Q: The target is an ArsR family transcriptional regulator from Saprospira: MPTPVNKSYHFSDQETEIQFQFKDLRKIVLDLRALNHELRQKIVQLLLANGPMTVTQLYVKLRIEQSVASQHLAILRKANIVVAEREGKFIHYHIHQEQLEAVKALLLGLQ

The starting design is an 80-residue minibinder: ETLLEKFKKLRKFLKKIYEIAKFPNGEEDLLEEIEKKLDRIEEKLKNGEELSDNDFFELMVIFGQVVEKLIGKEEEEENQ

Co-folded model of the target and the binder:
């Protein structure tokens, strides 16, 4: 018996036919659910504006505790929204550019 | 096909999700906020402007919010 995430949805109108299996929607939404939180949106906006940042730079700029910033960064990392890389003695977080481009291509056919 | 045309197709897709998920169903303020953001992006495209990384970020958030209504509905029905 298929789960709800395996259902197929088909959409048709005069301009295009839009067809999704529910599994495809769930995969996208699981990654994008990480953005459905105000602090995580602010973290991503800071990374888009400033490039790579350490946890300290993030929690200072956001005026939150380190543990809170680390928790949200872990959520973003597990969803492949950000990547953690060691640069010298500190770990820097940056946008997962390959994933961002894949989502752009999926949503709007951009390359 | 222009980026404006692709964006209009995405908006039509989102509206079909609204229908299937019966969104907003009490969340009229959220739908209004979403539609205002989509209108702003569409106006940029009508004016020949390109989408910034922040514009794509907004689209990603909106897409996740709207499709989540469909996934949440399916999970509730399965548990009943």
């Amino acid at each position: 018996m298929p789960t709800p995430v395996n259902k197929s949805y088909h959409f048709s109108d005069q301009e295009t036919e839009i067809q999704f299996q529910f599994k495809d929607l769930r995969k996208i939404v699981l990654d994008l659910r990480a953005l459905n939180h105000e602090l995580r949106q602010k973290i991503v906006q800071l990374l888009l504006a400033n490039g790579p940042m350490t946890v300290t730079q993030l929690y200072v700029k956001l005026r939150i505790e380190q543990s809170v910033a680390s928790q949200h960064l872990a959520i973003l990392r597990k969803a492949n929204i950000v990547v953690a890389e060691r640069e010298g003695k500190f770990i820097h977080y940056h946008i997962h550019q390959e994933q961002l481009e894949a989502v752009k291509a999926l949503l709007l056919g951009l390359q | 096909e222009t980026l404006l045309e692709k964006f209009k197709k995405l908006r039509k897709f989102l509206k079909k999700i609204y229908e299937i998920a019966k969104f907003p169903n009490g969340e009229e303020d959220l739908l209004e906020e979403i539609e205002k953001k989509l209108d702003r992006i569409e106006e940029k495209l009508k004016n020949g402007e390109e989408l910034s990384d922040n514009d794509f970020f907004e689209l990603m958030v909106i897409f996740g919010q709207v499709v989540e209504k469909l996934i949440g509905k399916e999970e509730e029905e399965e548990n009943q």

How does it sit on the target?

A: All structures and binding outcomes here are computed predictions, not measurements. The binder's third helix lays Phe56, Phe57, Met60, Phe63 and Val67 along a largely hydrophobic surface that includes target Leu25, Leu32, Leu35 and Leu107. Binder Leu70 and Ile71 meet target Phe22, while binder Asp53 and Glu68 form salt bridges with target Lys104 and Arg33, respectively. The first helix adds further packing.

Q: Is K6L a favourable mutation for binding?

A: No, it is predicted to be unfavourable. Lysine and leucine at this first-helix position both rest against target Leu108, so the contacts don't explain the loss. The binder keeps Lys6.

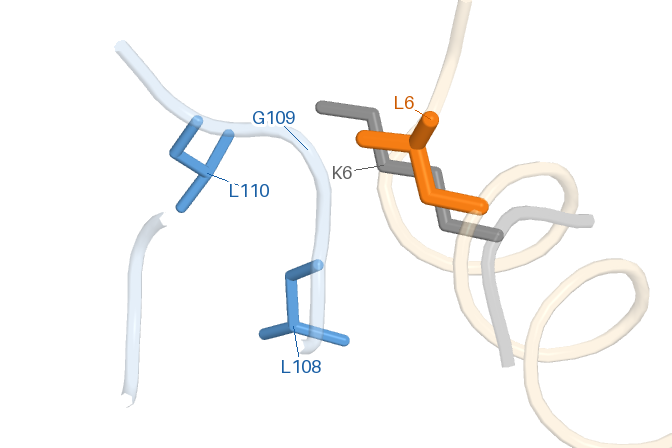
K6L beside target Leu108, Gly109 and Leu110, with the old side chain gray, the new one orange and target residues blue. The close-ups each come from a single predicted structure, whose polar contacts are dashed; the text goes by what most predictions agree on, which may be fewer bonds.

Q: If the starting design acquires D53F+F63I, which way does binding move?

A: Sharply downward, the prediction says, and the pair is dropped. No reliable placement emerges for the binder. Asp53 gives up the charge that pairs with target Lys104, and Phe63 the ring lying among target Leu25, Ile28, Leu32 and Leu107. Either loss could be responsible.

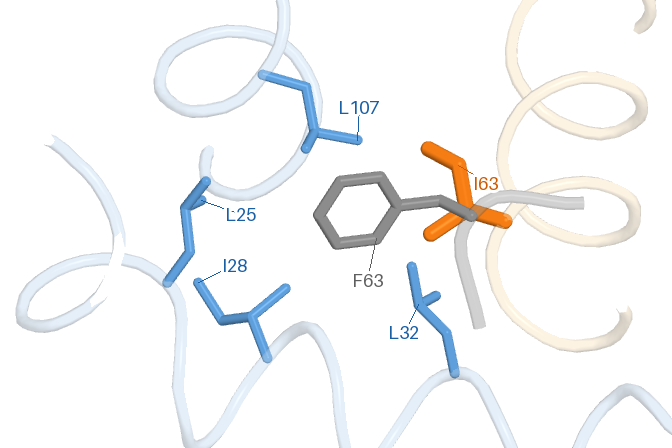
F63I with target Leu25, Ile28, Leu32 and Leu107.

Q: Say L3A+F63H goes into the binder. Gain, loss or no real change?

A: A large predicted loss, so the starting design stays. Again the binding arrangement is uncertain. Binder Leu3 only grazes target Leu108 and Leu110 to begin with, so suspicion falls on putting polar histidine in the hydrophobic site of binder Phe63, though this round doesn't isolate it.

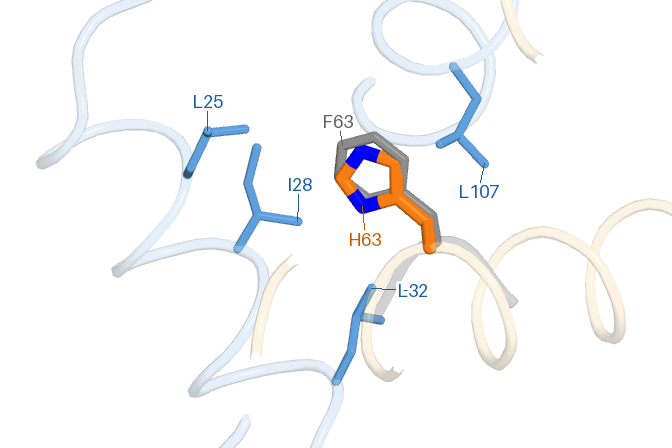
F63H with target Leu25, Ile28, Leu32 and Leu107.

Q: With D53V+L70N, would the binder hold on more firmly?

A: No, less firmly in the prediction, and neither is kept. Binder Val53 trades the salt bridge to target Lys104 for packing against target Leu48, while binder Asn70 lets go of target Phe22. A new salt bridge from binder Lys16 to target Asp13 apparently fails to compensate.

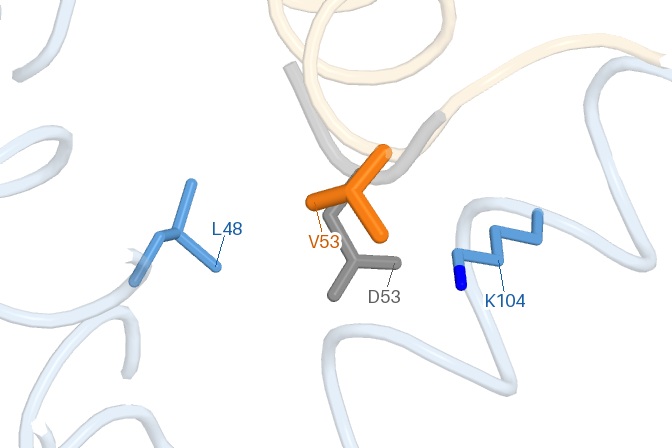
D53V with target Leu48 and Lys104.

Q: Does M60I+L70A count as a favourable change?

A: Yes, predicted binding improves, making this the best design so far. Binder Met60 touches target Leu32, Leu35, Leu100 and Val103, whereas Ile60 meets Leu35 and Asn36. Binder Ala70 still reaches target Phe22. The binder repositions, bringing its Lys12, Phe13 and Ile17 to target Thr16, Leu110 and Phe20, respectively. Those first-helix contacts may help, but neither mutation can take sole credit.

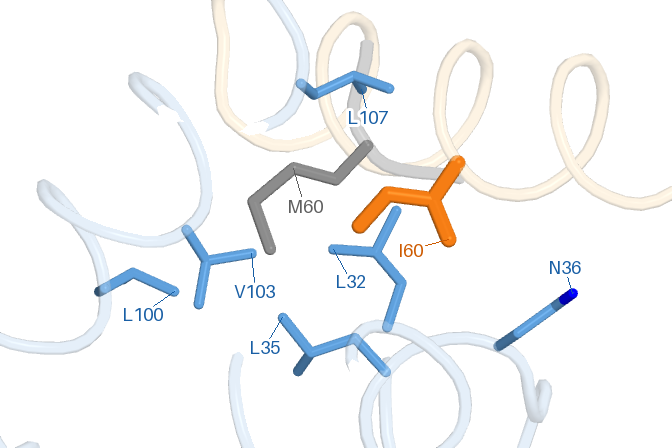
M60I with target Leu32, Leu35, Asn36, Leu100 and Val103.

Q: Where does binding go if that design takes on K16E+I71L?

A: Far downward in the prediction, so both are discarded. The charge reversal at binder position 16 loses contact with target Phe11. Binder Leu71 keeps target Phe22 and Arg26 but loses Val5. The binder also shifts and sheds other first-helix contacts, which may contribute.

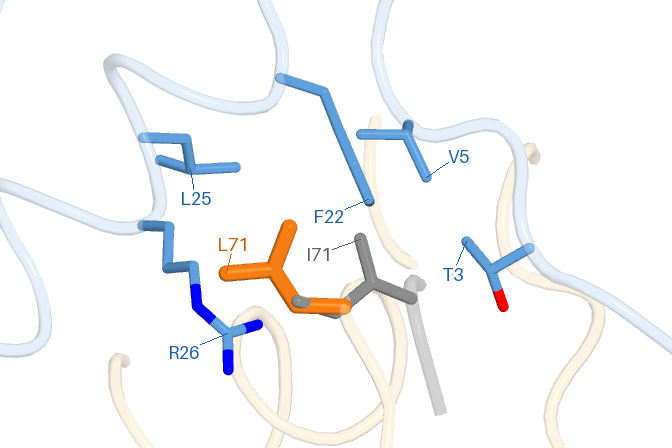
I71L with target Val5, Phe22 and Arg26.

Q: Suppose the binder gets I20L+F56L. Gain, loss or neither?

A: A large computed loss, and the pair is set aside. Binder Ile20 touches target Tyr9, Phe11, Phe20 and Phe22, but Leu20 retains only Phe11. Binder Leu56 meets target Leu100 and Lys104, losing the ring's contacts with Leu35, Val103 and Leu107. The shifted binder also puts its Asp53 near target Glu101, a likely repulsion.

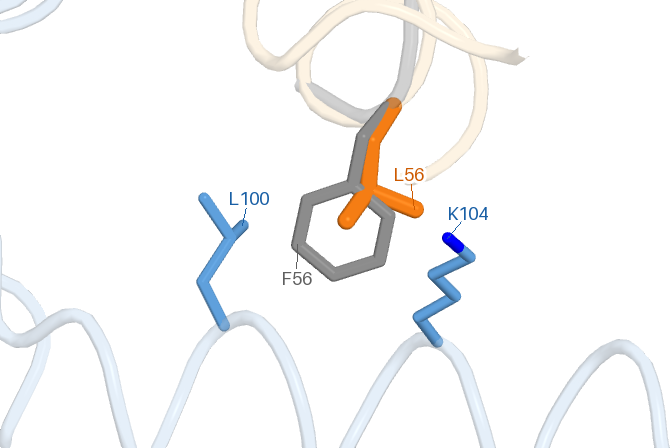
F56L with target Leu100 and Lys104, the old binder laid onto the new pose.

Q: Would F13M+A70W give a firmer hold?

A: No, a weaker one is predicted, and neither carries forward. Binder Met13 keeps the same partners as phenylalanine, and Trp70 reaches beyond target Phe22 to Tyr9, Phe20 and Leu25. However, binder Ile17 and Ile20 lose target Phe22, so the bulky ring may displace existing packing.

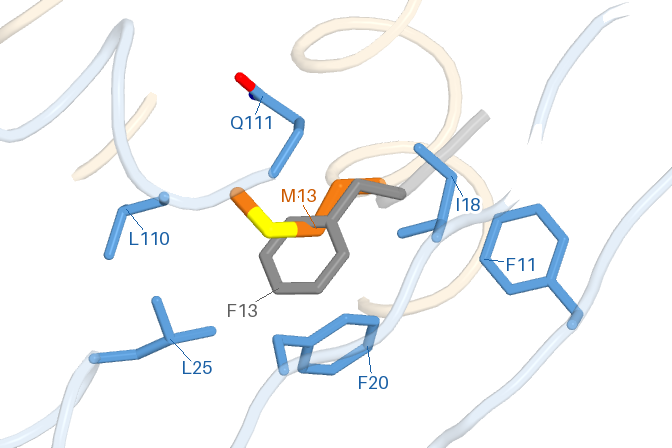
F13M with target Ile18, Phe20, Leu25 and Leu110.

Q: Is K9L+I60L favourable for binding?

A: No, it is modelled as strongly unfavourable and is dropped. Binder position 9 moves from target Gln111 to Thr16 and Ile18, and position 60 from target Leu35 and Asn36 to Val103. As the binder shifts, its Phe13 loses target Leu25 and Leu110. Leucine branches differently from isoleucine, so shape may matter, although K9L could equally be the cause.

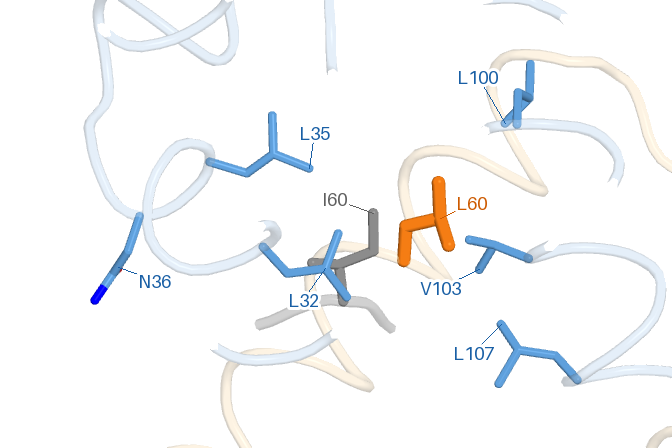
I60L with target Leu35, Asn36 and Val103.

Q: In which direction would K9E+E74Q move the best design so far?

A: Steeply downward in predicted binding, so that design stands. Binder Glu9 loses lysine's contact with target Gln111, while binder Gln74 leaves target Pro4 and hydrogen-bonds to the backbone of His10. The binder moves, and its Phe13 again loses target Leu25 and Leu110, possibly outweighing the new bond.

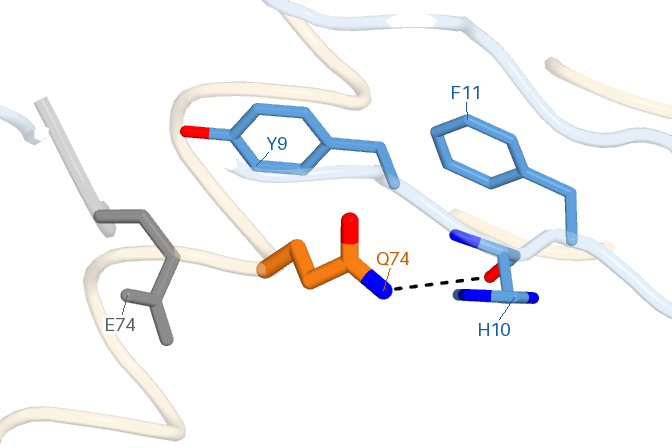
E74Q with target Tyr9, His10 and Phe11, the old binder laid onto the new pose.

Q: Say the next round brings L51N+F56Y. Gain, loss or no real change?

A: A large loss is expected, and neither stays. In a binder loop, Asn51 gives up leucine's contact with target Leu108. Binder Tyr56 keeps target Lys104 but loses Leu35, Val103 and Leu107. Both mutations add polar groups, which plausibly suit this oily patch poorly.

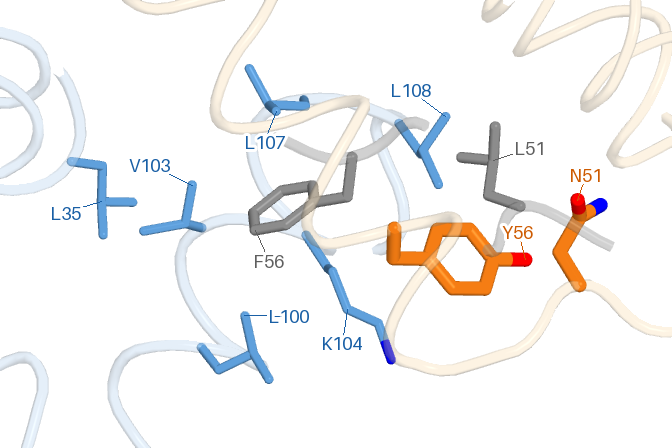
F56Y and L51N with target Leu35, Val103, Lys104, Leu107 and Leu108.

Q: Would the binder grip more firmly with F57V+E75Q?

A: No, much less firmly by prediction, so the pair is rejected. Binder Phe57 lies against target Gln41, Val44 and Gln45, whereas Val57 merely brushes Val44 and Leu48 in a shifted complex. Valine may be too short here, and binder Gln75's new hydrogen bond to target Arg26 brings no rescue.

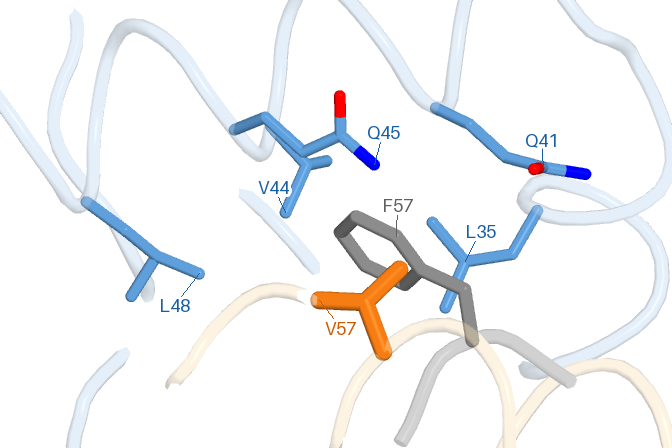
F57V with target Gln41, Val44, Gln45 and Leu48.

Q: Is F56W+F57L a favourable change?

A: Yes, it is predicted to be, and it becomes the best design so far. Binder Trp56 keeps target Lys104 and exchanges Leu35, Val103 and Leu107 for Leu108. Binder Leu57 keeps target Val44 and Gln45 and swaps Gln41 for Leu35. The binder resettles, with its Leu3 and Lys6 reaching target Leu108. The larger and smaller side chains may complement each other, but their effects can't be separated.

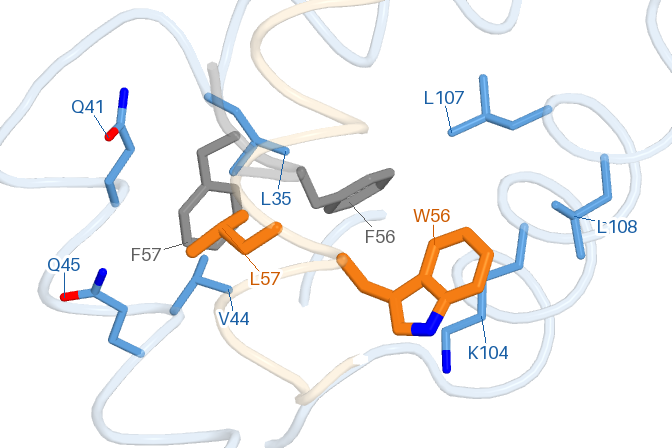
F56W and F57L with target Leu35, Val44, Gln45, Lys104 and Leu108.

Q: If this design acquires A70L, which way does binding move?

A: Upward, according to the prediction, and the mutation is kept. Binder Ala70 by now has no stable target contact, and restoring leucine regains target Phe22. The longer hydrophobic side chain probably bridges the gap to that ring. Because it comes alone, the credit is its own.

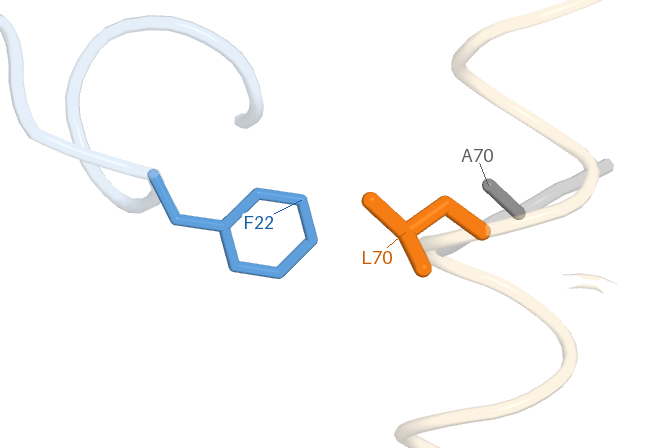
A70L with target Phe22.

Q: What about I60K+L70A: gain, loss or neither?

A: A large predicted loss, so neither is adopted. The binder has no dependable placement. Lysine brings a charge to where binder Ile60 nestles against target Leu32 and Val103, and burying it is probably costly. L70A also undoes the previous round's gain.

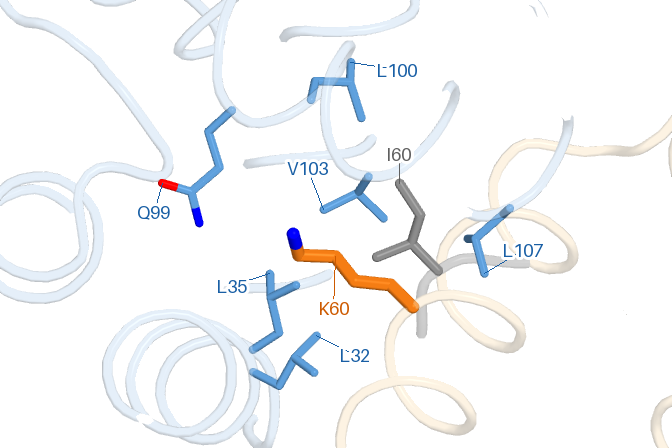
I60K with target Leu32, Leu35, Leu100 and Val103.

Q: Would Q65I make the hold firmer?

A: No, the modelled hold is about as firm as before, and the binder keeps Gln65. Its hydrogen bond to target Asn36 becomes isoleucine packing against the same residue, apparently an even trade.

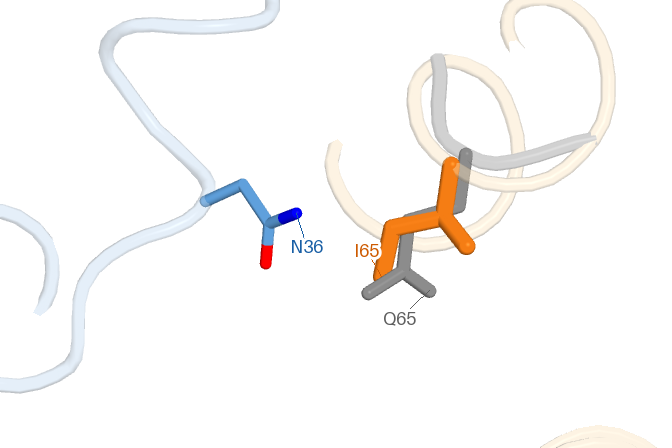
Q65I with target Asn36.

Q: Is E68D favourable?

A: It is predicted to be neutral, so binder Glu68 stays. The shorter aspartate preserves both the packing and the salt bridge with target Arg33, suggesting that either acid has enough reach.

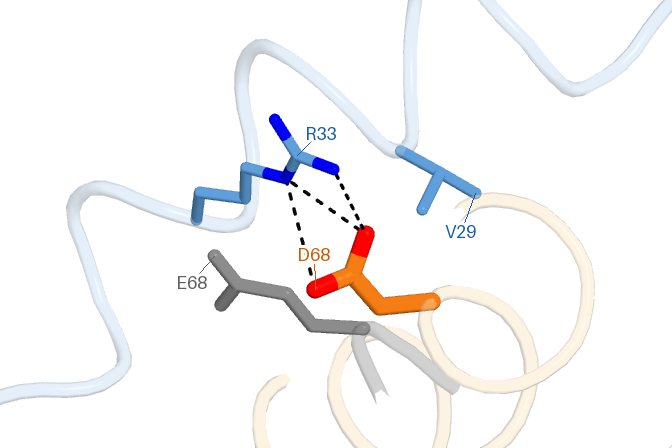
E68D with target Val29 and Arg33.

Q: Which way would E68Q+E75Y take binding?

A: Downward, in the prediction, and the pair is left out. Binder Gln68 still touches target Arg33 but forms no salt bridge. Binder Tyr75 meets target Pro4 in place of glutamate's salt bridge to target Arg26. Losing these charge pairs is the likely cause, though their shares are unknown.

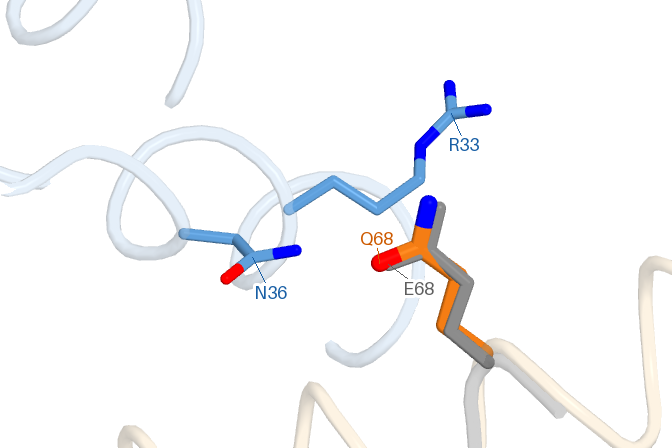
E68Q with target Arg33 and Asn36, the old binder laid onto the new pose.

Q: Say the binder receives I60G+V67Y. Gain, loss or no real change?

A: A large computed loss, and neither is retained. Binder Gly60 hardly reaches target Leu32 and Val103, and binder Tyr67 leaves target Val29 for Phe22 as the complex rearranges. Glycine probably leaves a cavity and loosens the helix, while tyrosine may be too big for valine's place.

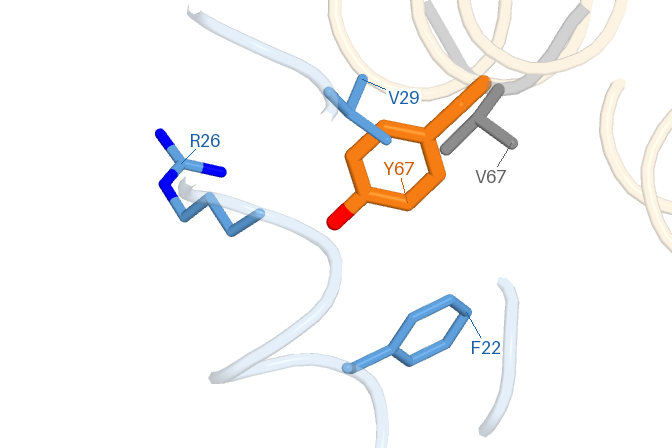
V67Y with target Phe22, Arg26 and Val29, the old binder laid onto the new pose.

Q: Which design is best overall?

A: The one carrying F56W+F57L+M60I, with Leu70 restored: ETLLEKFKKLRKFLKKIYEIAKFPNGEEDLLEEIEKKLDRIEEKLKNGEELSDNDWLELIVIFGQVVEKLIGKEEEEENQ

It is predicted to bind far better than the start, and its interface is modelled with confidence.

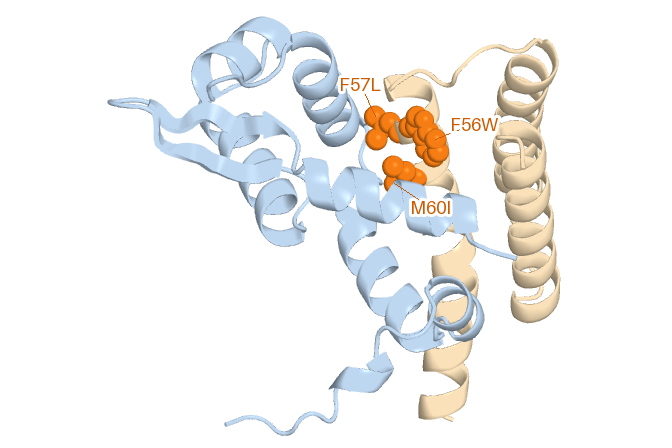
The whole final complex, target pale blue and binder pale orange, with the side chains changed by F56W+F57L+M60I as orange spheres.

Q: What does this target want from a binder?

A: The predictions favour a well-fitted hydrophobic face on the binder's third helix. That means Trp56 against target Lys104 and Leu108, Leu57 against target Leu35 and Val44, and Ile60 against target Leu32 and Val103. The face continues with aromatic Phe63 among target Leu25, Leu32 and Leu107, compact Val67 on target Val29, and Leu70 and Ile71 on target Phe22. Only Leu70's benefit is shown in isolation.

Beside that face, they favour acids at binder positions 68 and 75, opposite target Arg33 and Arg26. Position 68 accepts either acid, and position 65 either glutamine or isoleucine. On the first helix, Lys6 is preferred to leucine beside target Leu108.

With the caution that most mutations come in pairs, the predictions argue against polar or charged groups in the hydrophobic face, removing the ring at binder position 63, shrinking 57 to valine or 60 to glycine, and neutralising both acids. Hydrophobicity alone seems insufficient: even similar side chains accompany large predicted losses when the binder shifts and gives up packing elsewhere.